# Design review: a nanobody against a DUF1636 protein

A glycine left a gap among the larger side chains of one helix in the target, a DUF1636 domain-containing protein from Alphaproteobacteria. The starting nanobody covered that helix and the nearby N-terminus. All structures and binding effects here were computed, not measured, and may be mistaken.

Target sequence: MAGRVAVCIGCEGGTALADALGTKMEVERAHCMNACARPVCLSVREEGKAAYLFGDVDPSLAGEVEVFLGLYDAAKKGIITDARALERLRFKLIGRIPA

Starting nanobody: QVQLVESGGGLVQAGGSLRLSCAASGRTDSISFVGWFRQAPGKERDIVAAIVINPGYTYYADSVKGRFTISRDNAKNTVYLQMNSLKPEDTAVYYCNAIFLDSETGRRETSWGQGTQVTVSS

Structure prediction before any mutation:
């Protein structure tokens, strides 16, 4: 089972990000009023694992998002212990919600 | 589905080199990500290196930058990890991981190999 990716399409750039990621993964298109201050917002969640929320994400970060998903899928509890592999994406984390 | 088989592990002296191979079979044309991970005794499985197949973007953990190189041979559906200047702290079981898309559902699926032991003696 793999993590579920959601992208906020209610903010500028959201549709472009969802389209870019959608060529490589299933993407849920959502309206996210709580994170519009840092568009575009992307979340990853899976039952039984921590959930992650990122902001300021644009299509140039698609590679980093894929690396994050590989790490997230590999982590039993979804906790990423070394974020350096995420390069620029590690600076985009808004929050981590415990399982 | 995608099956992965690692090979190339073994015992090597510090300063030596090994090349690991991750051979993929099955629906290999849908693979979007291949990662090498390692797990030392008593530790969690950590990323070592990864390649995002399109456009070929590569990642390396800081502990291996400049020493390890990930590469891909499309004709053989194989991803390699060239490990140079090996150190005792590189001793671990190395696992290959792939992410691929199920063409019917569009969902990401993952596959892991069985692992290959690398032991670096001082």
């Amino acid at each position: 089972m793999a993590g579920r990716v959601a992208v906020c399409i209610g903010c500028e750039g959201g549709t472009a990000l969802a389209d870019a990621l959608g060529t490589k993964m299933e993407v849920e298109r959502a309206h996210c009023m709580n994170a519009c201050a840092r568009p575009v917002c992307l979340s990853v969640r899976e039952e039984g694992k921590a959930a992650y929320l990122f902001g300021d994400v644009d299509p140039s970060l698609a590679g980093e998002v894929e690396v994050f998903l590989g790490l997230y899928d590999a982590a039993k509890k979804g906790i990423i212990t070394d974020a350096r592999a995420l390069e620029r994406l590690r600076f985009k984390l808004i929050g981590r919600i415990p399982a | 589905q995608v099956q992965l088989v690692e090979s190339g592990g073994g015992l090597v002296q510090a300063g030596g080199s090994l090349r690991l191979s991750c051979a993929a079979s099955g629906r290999t044309d849908s693979i979007s990500f291949v990662g090498w991970f390692r797990q030392a005794p008593g530790k969690e499985r950590d990323i070592v290196a990864a390649i995002v197949i399109n456009p070929g973007y590569t990642y390396y953990a800081d502990s291996v930058k400049g020493r390890f190189t990930i590469s891909r041979d499309n004709a053989k559906n194989t991803v390699y990890l060239q490990m140079n200047s090996l150190k005792p702290e590189d001793t671990a079981v190395y696992y290959c991981n792939a992410i691929f898309l199920d063409s019917e559902t569009g969902r990401r699926e993952t596959s892991w190999g069985q692992g290959t032991q690398v032991t670096v003696s001082s």

Numbering runs sequentially along each chain. Every mutation was in the nanobody, and each round was compared with the parent sequence, the best design up to that point.

## Round 1: Y59N, R108H

Y59N with R108H was predicted to impair binding severely. In the parent, CDR2 Tyr59 lay against target Val67 and Ala85, while CDR3 Arg108 reached target Ala2, Gly3, Met25 and Leu69 and formed a salt bridge with Asp73. Both replacements were shorter, but the variant could not be placed reliably, leaving the cause uncertain.

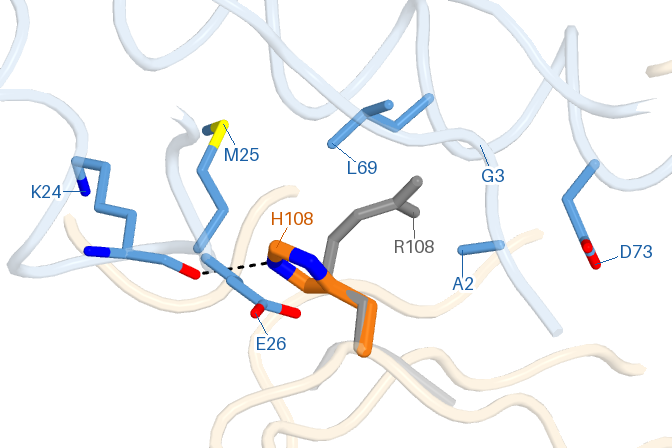
R108H near target Ala2, Met25 and Asp73, with the old side chain gray, the new one orange and target residues blue. Only one of the repeated predictions is pictured each time, with dashes for its possible hydrogen bonds; a bond that most other predictions lack is treated as absent in the text.

## Round 2: S32T, N54H, R108G

With S32T, N54H and R108G, predicted affinity was far lower. CDR1 Ser32 had only grazed target Glu66, and CDR2 Asn54 had made a backbone hydrogen bond with target Lys24. Glycine removed the whole Arg108 side chain, a plausible cost, though no dependable complex emerged.

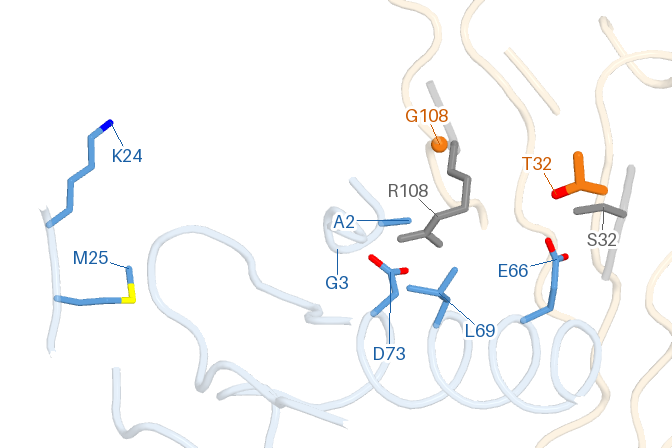
R108G and S32T beside target Ala2, Glu66 and Asp73.

## Round 3: Y59W, R107Y

The Y59W and R107Y variant was greatly inferior by the score. It enlarged the ring beside target Val67 and Ala85 and removed the charge pairing CDR3 Arg107 with target Glu26. Its placement was uncertain, and either mutation could have been responsible.

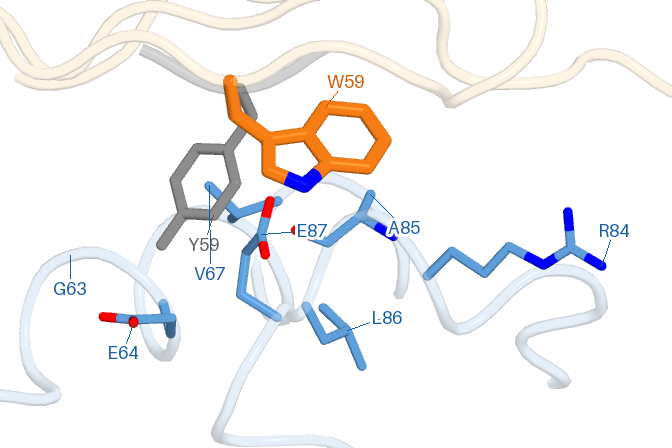
Y59W overlaid on the parent pose, near target Val67, Ala85 and Glu87.

## Round 4: L101P, G106R, R108N

L101P, G106R and R108N made the modelled interaction much stronger, and all were carried forward. Leu101 had rested on target Lys24, whereas proline met Met25 and Glu26. Asn108 gave up arginine's salt bridge to target Asp73 but hydrogen-bonded to the target backbone at Ala2, Gly3 and Glu26. Arg106, like the glycine before it, hardly engaged target Glu26.

Nanobody Ile99 also gained contact with target Ala2 and Leu69, and Arg107 with target Arg4. Proline restricts a loop and asparagine suits exposed backbone, so CDR3 may have fitted more closely, although no mutation was tested alone.

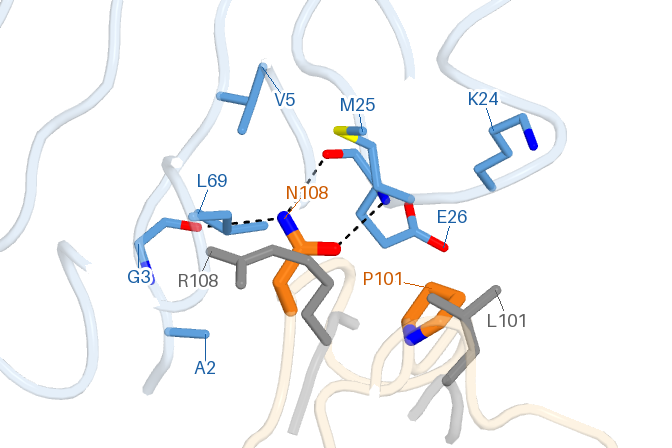
R108N and L101P among target Ala2, Gly3, Met25 and Glu26.

## Round 5: E109K

E109K was predicted to improve binding and joined the parent sequence. Both side chains at this CDR3 position touched target Met1. Nanobody Arg107 gained a hydrogen bond to the target Ala2 backbone and Val52 reached target Gly63, while Tyr57, Ile99 and Thr110 lost contact with target Gly63, Leu69 and Met1, respectively. Lysine formed no salt bridge, so any benefit from its charge near this acidic surface was probably indirect.

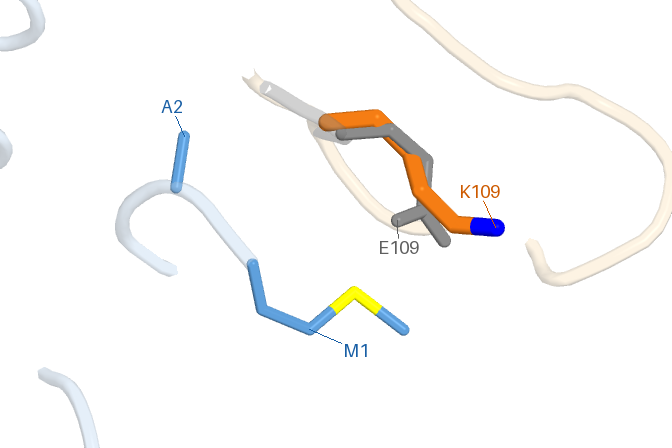
E109K beside target Met1 and Ala2.

## Round 6: Y57L, R106H, N108D

Together, Y57L, R106H and N108D were predicted to bind far worse, with no trustworthy pose. CDR2 Tyr57 and CDR3 Arg106 had made little steady contact. Aspartate at 108 was the likeliest culprit, since it lacks asparagine's side-chain hydrogen-bond donor and would bring negative charge beside target Glu26.

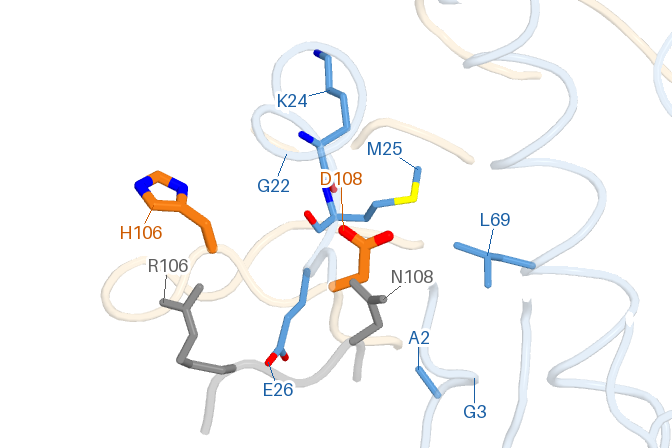
N108D and R106H near target Ala2, Gly3 and Glu26.

## Round 7: S32N, F33Y

Predicted affinity was higher with S32N and F33Y, and both CDR1 mutations were kept. Asn32 preserved serine's hydrogen bond to target Glu66, but leaned against target Lys24 instead of bonding to its backbone. Tyr33 covered target Glu66, Val67 and Gly70 as phenylalanine had, a ring suiting the space above a glycine.

Nanobody Phe37, Ile99 and Pro101 gained contact with target Leu71, Gly70 and Lys24, respectively, while Asn54 lost its bond to Lys24. The advantage may have come from this wider settling.

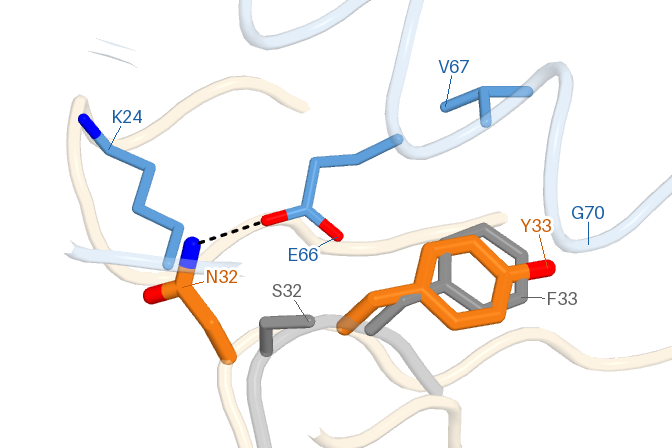
F33Y and S32N against target Lys24, Glu66, Val67 and Gly70.

## Round 8: N32I, I99V, R106Y

N32I, I99V and R106Y left the modelled interaction much weaker. Ile32 touched target Lys24, Met25 and Glu66 but could not hydrogen-bond to the glutamate. The shorter Val99 met target Leu69 in place of Ala2, Gly70 and Asp73, and Tyr106 stayed peripheral. Nanobody Asn54 regained its bond to target Lys24, which apparently did not offset these losses.

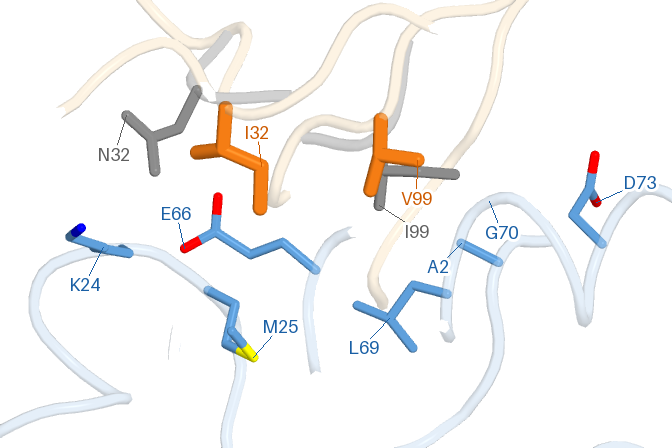
I99V and N32I near target Lys24, Glu66, Leu69 and Gly70.

## Round 9: V52K, N54W

V52K plus N54W proved far inferior by the score and gave no credible complex. CDR2 Val52 had fitted against target Gly63 and Glu66, while Asn54 only brushed target Lys24. The bulkier replacements may have crowded the helix.

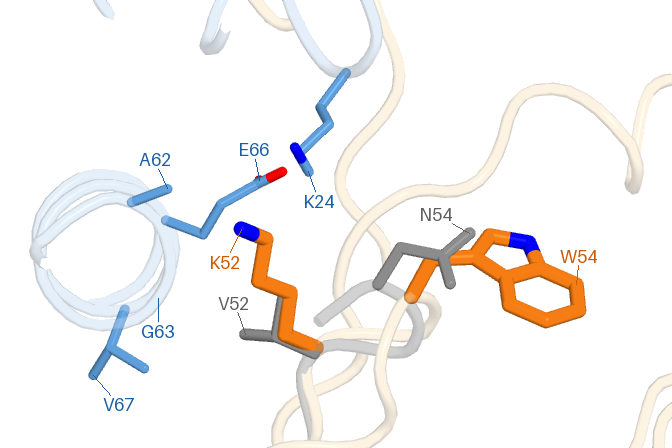
V52K and N54W superimposed on the parent pose, near target Lys24, Gly63 and Glu66.

## Round 10: V52E, Y59K, I99L

Combining V52E, Y59K and I99L was predicted to impair binding greatly. Glu52 formed a salt bridge with target Lys24 and bonded to the Gly63 backbone, but sat near the like-charged Glu66. Lys59 left target Ala85 and Glu87 to pair with Glu64. Leu99 traded isoleucine's contacts for target Leu69.

The pose shifted, separating nanobody Asn32, Tyr33 and Phe37 from target Glu66, Gly70 and Ala74, respectively. The new salt bridges seemed a poor exchange for that fit.

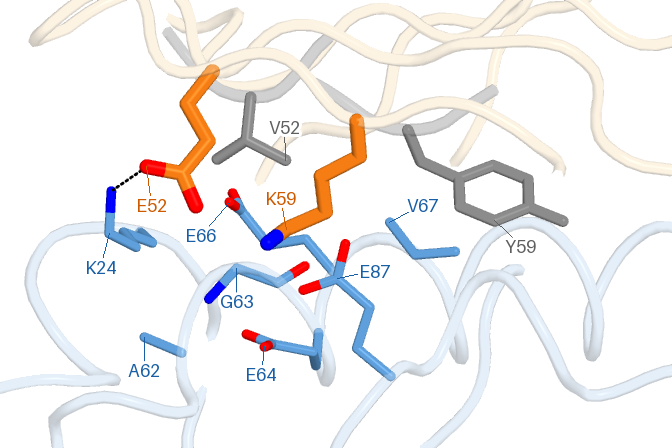
Y59K and V52E near target Lys24, Glu64 and Glu66.

## Round 11: N32Y, A50D, R107Q

N32Y, A50D and R107Q lowered predicted affinity sharply, leaving the pose unresolved. Asn32 had bonded to target Glu66, and CDR2 Ala50 had just reached target Val67, an unfriendly neighbour for a charge. Arg107, despite lying near target Arg4, had formed a salt bridge with target Glu46 that glutamine could not replace.

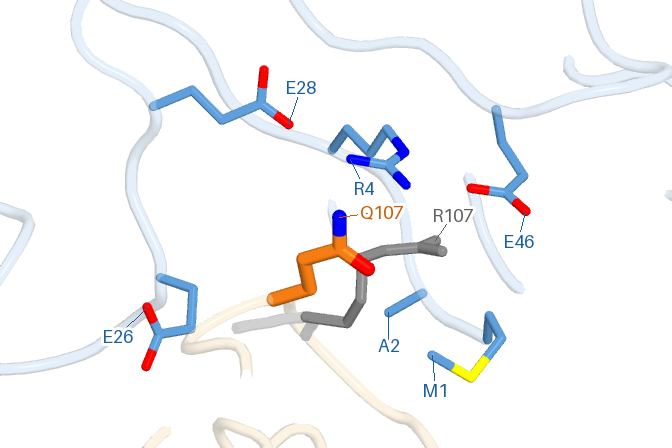
R107Q laid onto the parent pose, near target Ala2, Arg4 and Glu46.

## Round 12: Y59W

On its own, Y59W was predicted to bind worse. Tryptophan retained tyrosine's contacts with target Ala85 and Glu87 and added a hydrogen bond to Glu87, but framework Phe37 lost target Leu71. The larger ring may have nudged the framework off the helix.

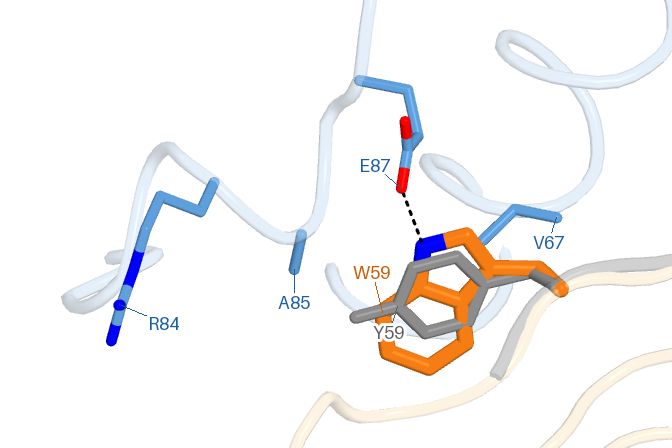
Y59W beside target Arg84, Ala85 and Glu87.

## Round 13: N32S, Y59P, R106F

The modelled interaction became far weaker with N32S, Y59P and R106F, and no reliable pose was found. Serine at 32 had bonded to target Glu66 before, and Arg106 made little contact. Suspicion fell on proline, which removed the ring facing target Ala85 and could distort the nanobody's strand.

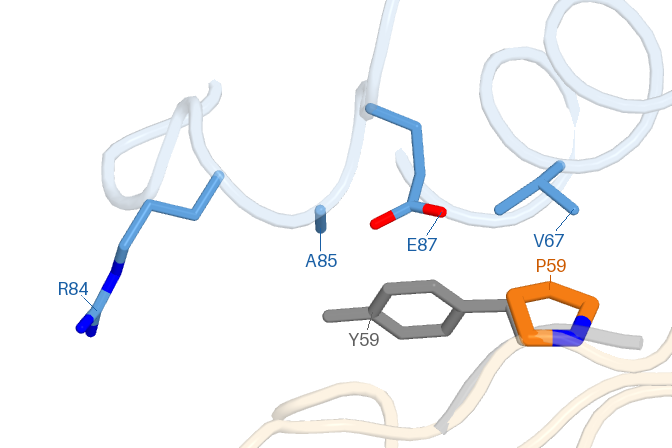
Y59P overlaid on the parent pose, near target Ala85 and Glu87.

## Round 14: Y59P, N108D

Paired, Y59P and N108D were again far inferior by the score, with no settled placement. They threatened separate patches, the ring contact at target Ala85 and the hydrogen bonds around target Gly3 and Glu26. Neither mutation was ever isolated.

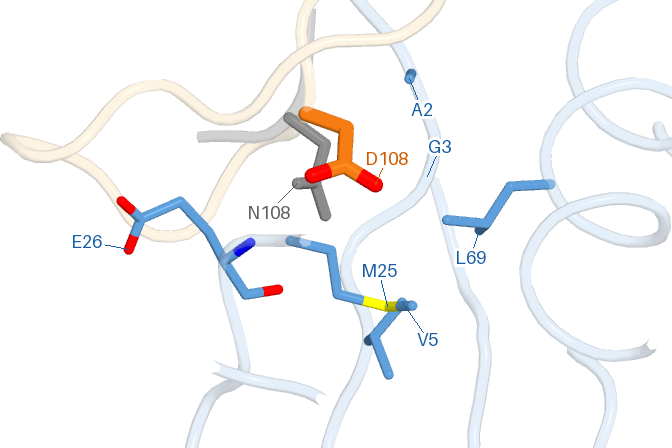
N108D superimposed on the parent pose, near target Ala2, Gly3 and Glu26.

## Round 15: Y59R, D102I

For Y59R with D102I, predicted affinity was much lower. Arginine might have paired with target Glu87, but it replaced the tyrosine ring lying there. CDR3 Asp102 had scarcely met target Glu26. Without a convincing model of the complex, the loss remained unexplained.

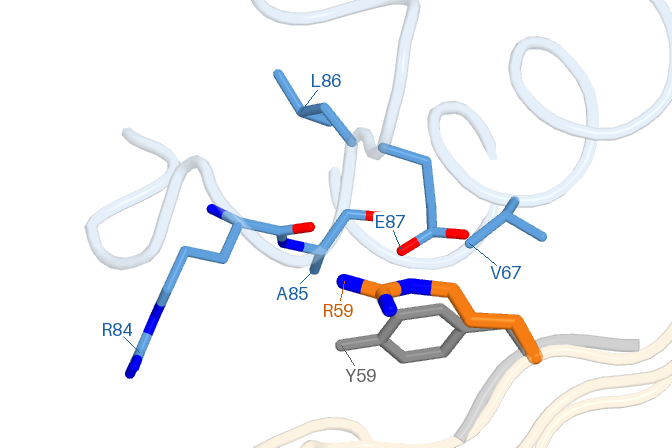
Y59R laid onto the parent pose, near target Arg84, Ala85 and Glu87.

## Round 16: N32D, K109F

N32D and K109F were predicted to bind much worse, and the variant's position was unclear. Aspartate put a negative charge where Asn32 had bonded to target Glu66, suggesting repulsion. Phenylalanine removed the charge of Lys109 beside target Met1.

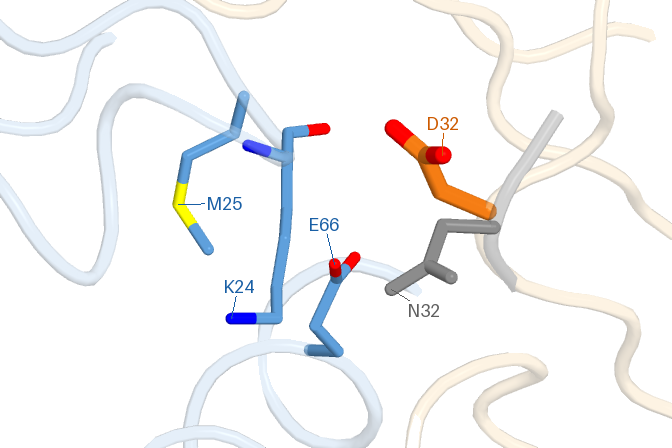
N32D overlaid on the parent pose, near target Lys24, Met25 and Glu66.

## The resulting design

The best design came from round 7 and carried S32N, F33Y, L101P, G106R, R108N and E109K. It was predicted to bind far better than the starting nanobody, with a confidently modelled interface.

Final nanobody: QVQLVESGGGLVQAGGSLRLSCAASGRTDSINYVGWFRQAPGKERDIVAAIVINPGYTYYADSVKGRFTISRDNAKNTVYLQMNSLKPEDTAVYYCNAIFPDSETRRNKTSWGQGTQVTVSS

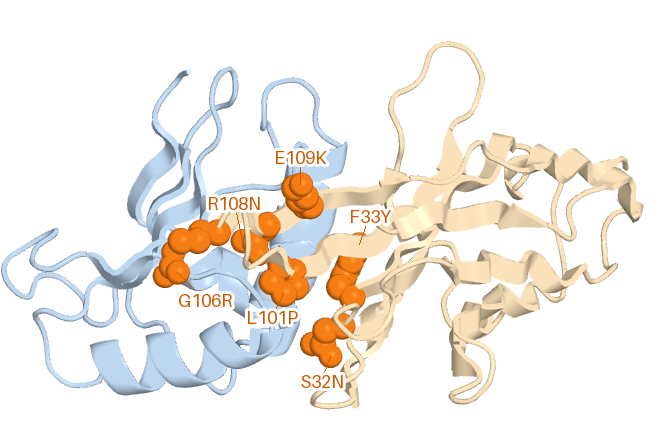
The whole final complex, with the target pale blue, the nanobody pale orange and side chains differing from the start as orange spheres.

## What the target wants

Along the target helix, the predictions favored an aromatic ring at nanobody position 33 over Gly70, a small, neutral hydrogen-bond donor at 32 for Glu66, and compact hydrophobic residues, Val52 and Ile99. Framework Phe37, Ile47 and Trp112 covered target Leu71 and Ala74, while Thr110 and Trp112 bonded to target Asp73. Toward target Ala85 and Glu87, tyrosine was preferred to tryptophan at 59, with nanobody Tyr57 bonding to Glu87 and Asp62 pairing with target Arg84.

Around the target's N-terminus and Glu26, the predictions favored Pro101, Asn108 to engage exposed backbone, Arg107 to reach target Glu46, and lysine over glutamate at 109.

They disfavored designs with acidic residues at 32, 50, 52 or 108, added bulk at 52 and 54, or a replacement for Tyr59 or Ile99, though most of that evidence came from combined mutations. Extra polar contacts did not pay in the models when the fit along the helix was lost.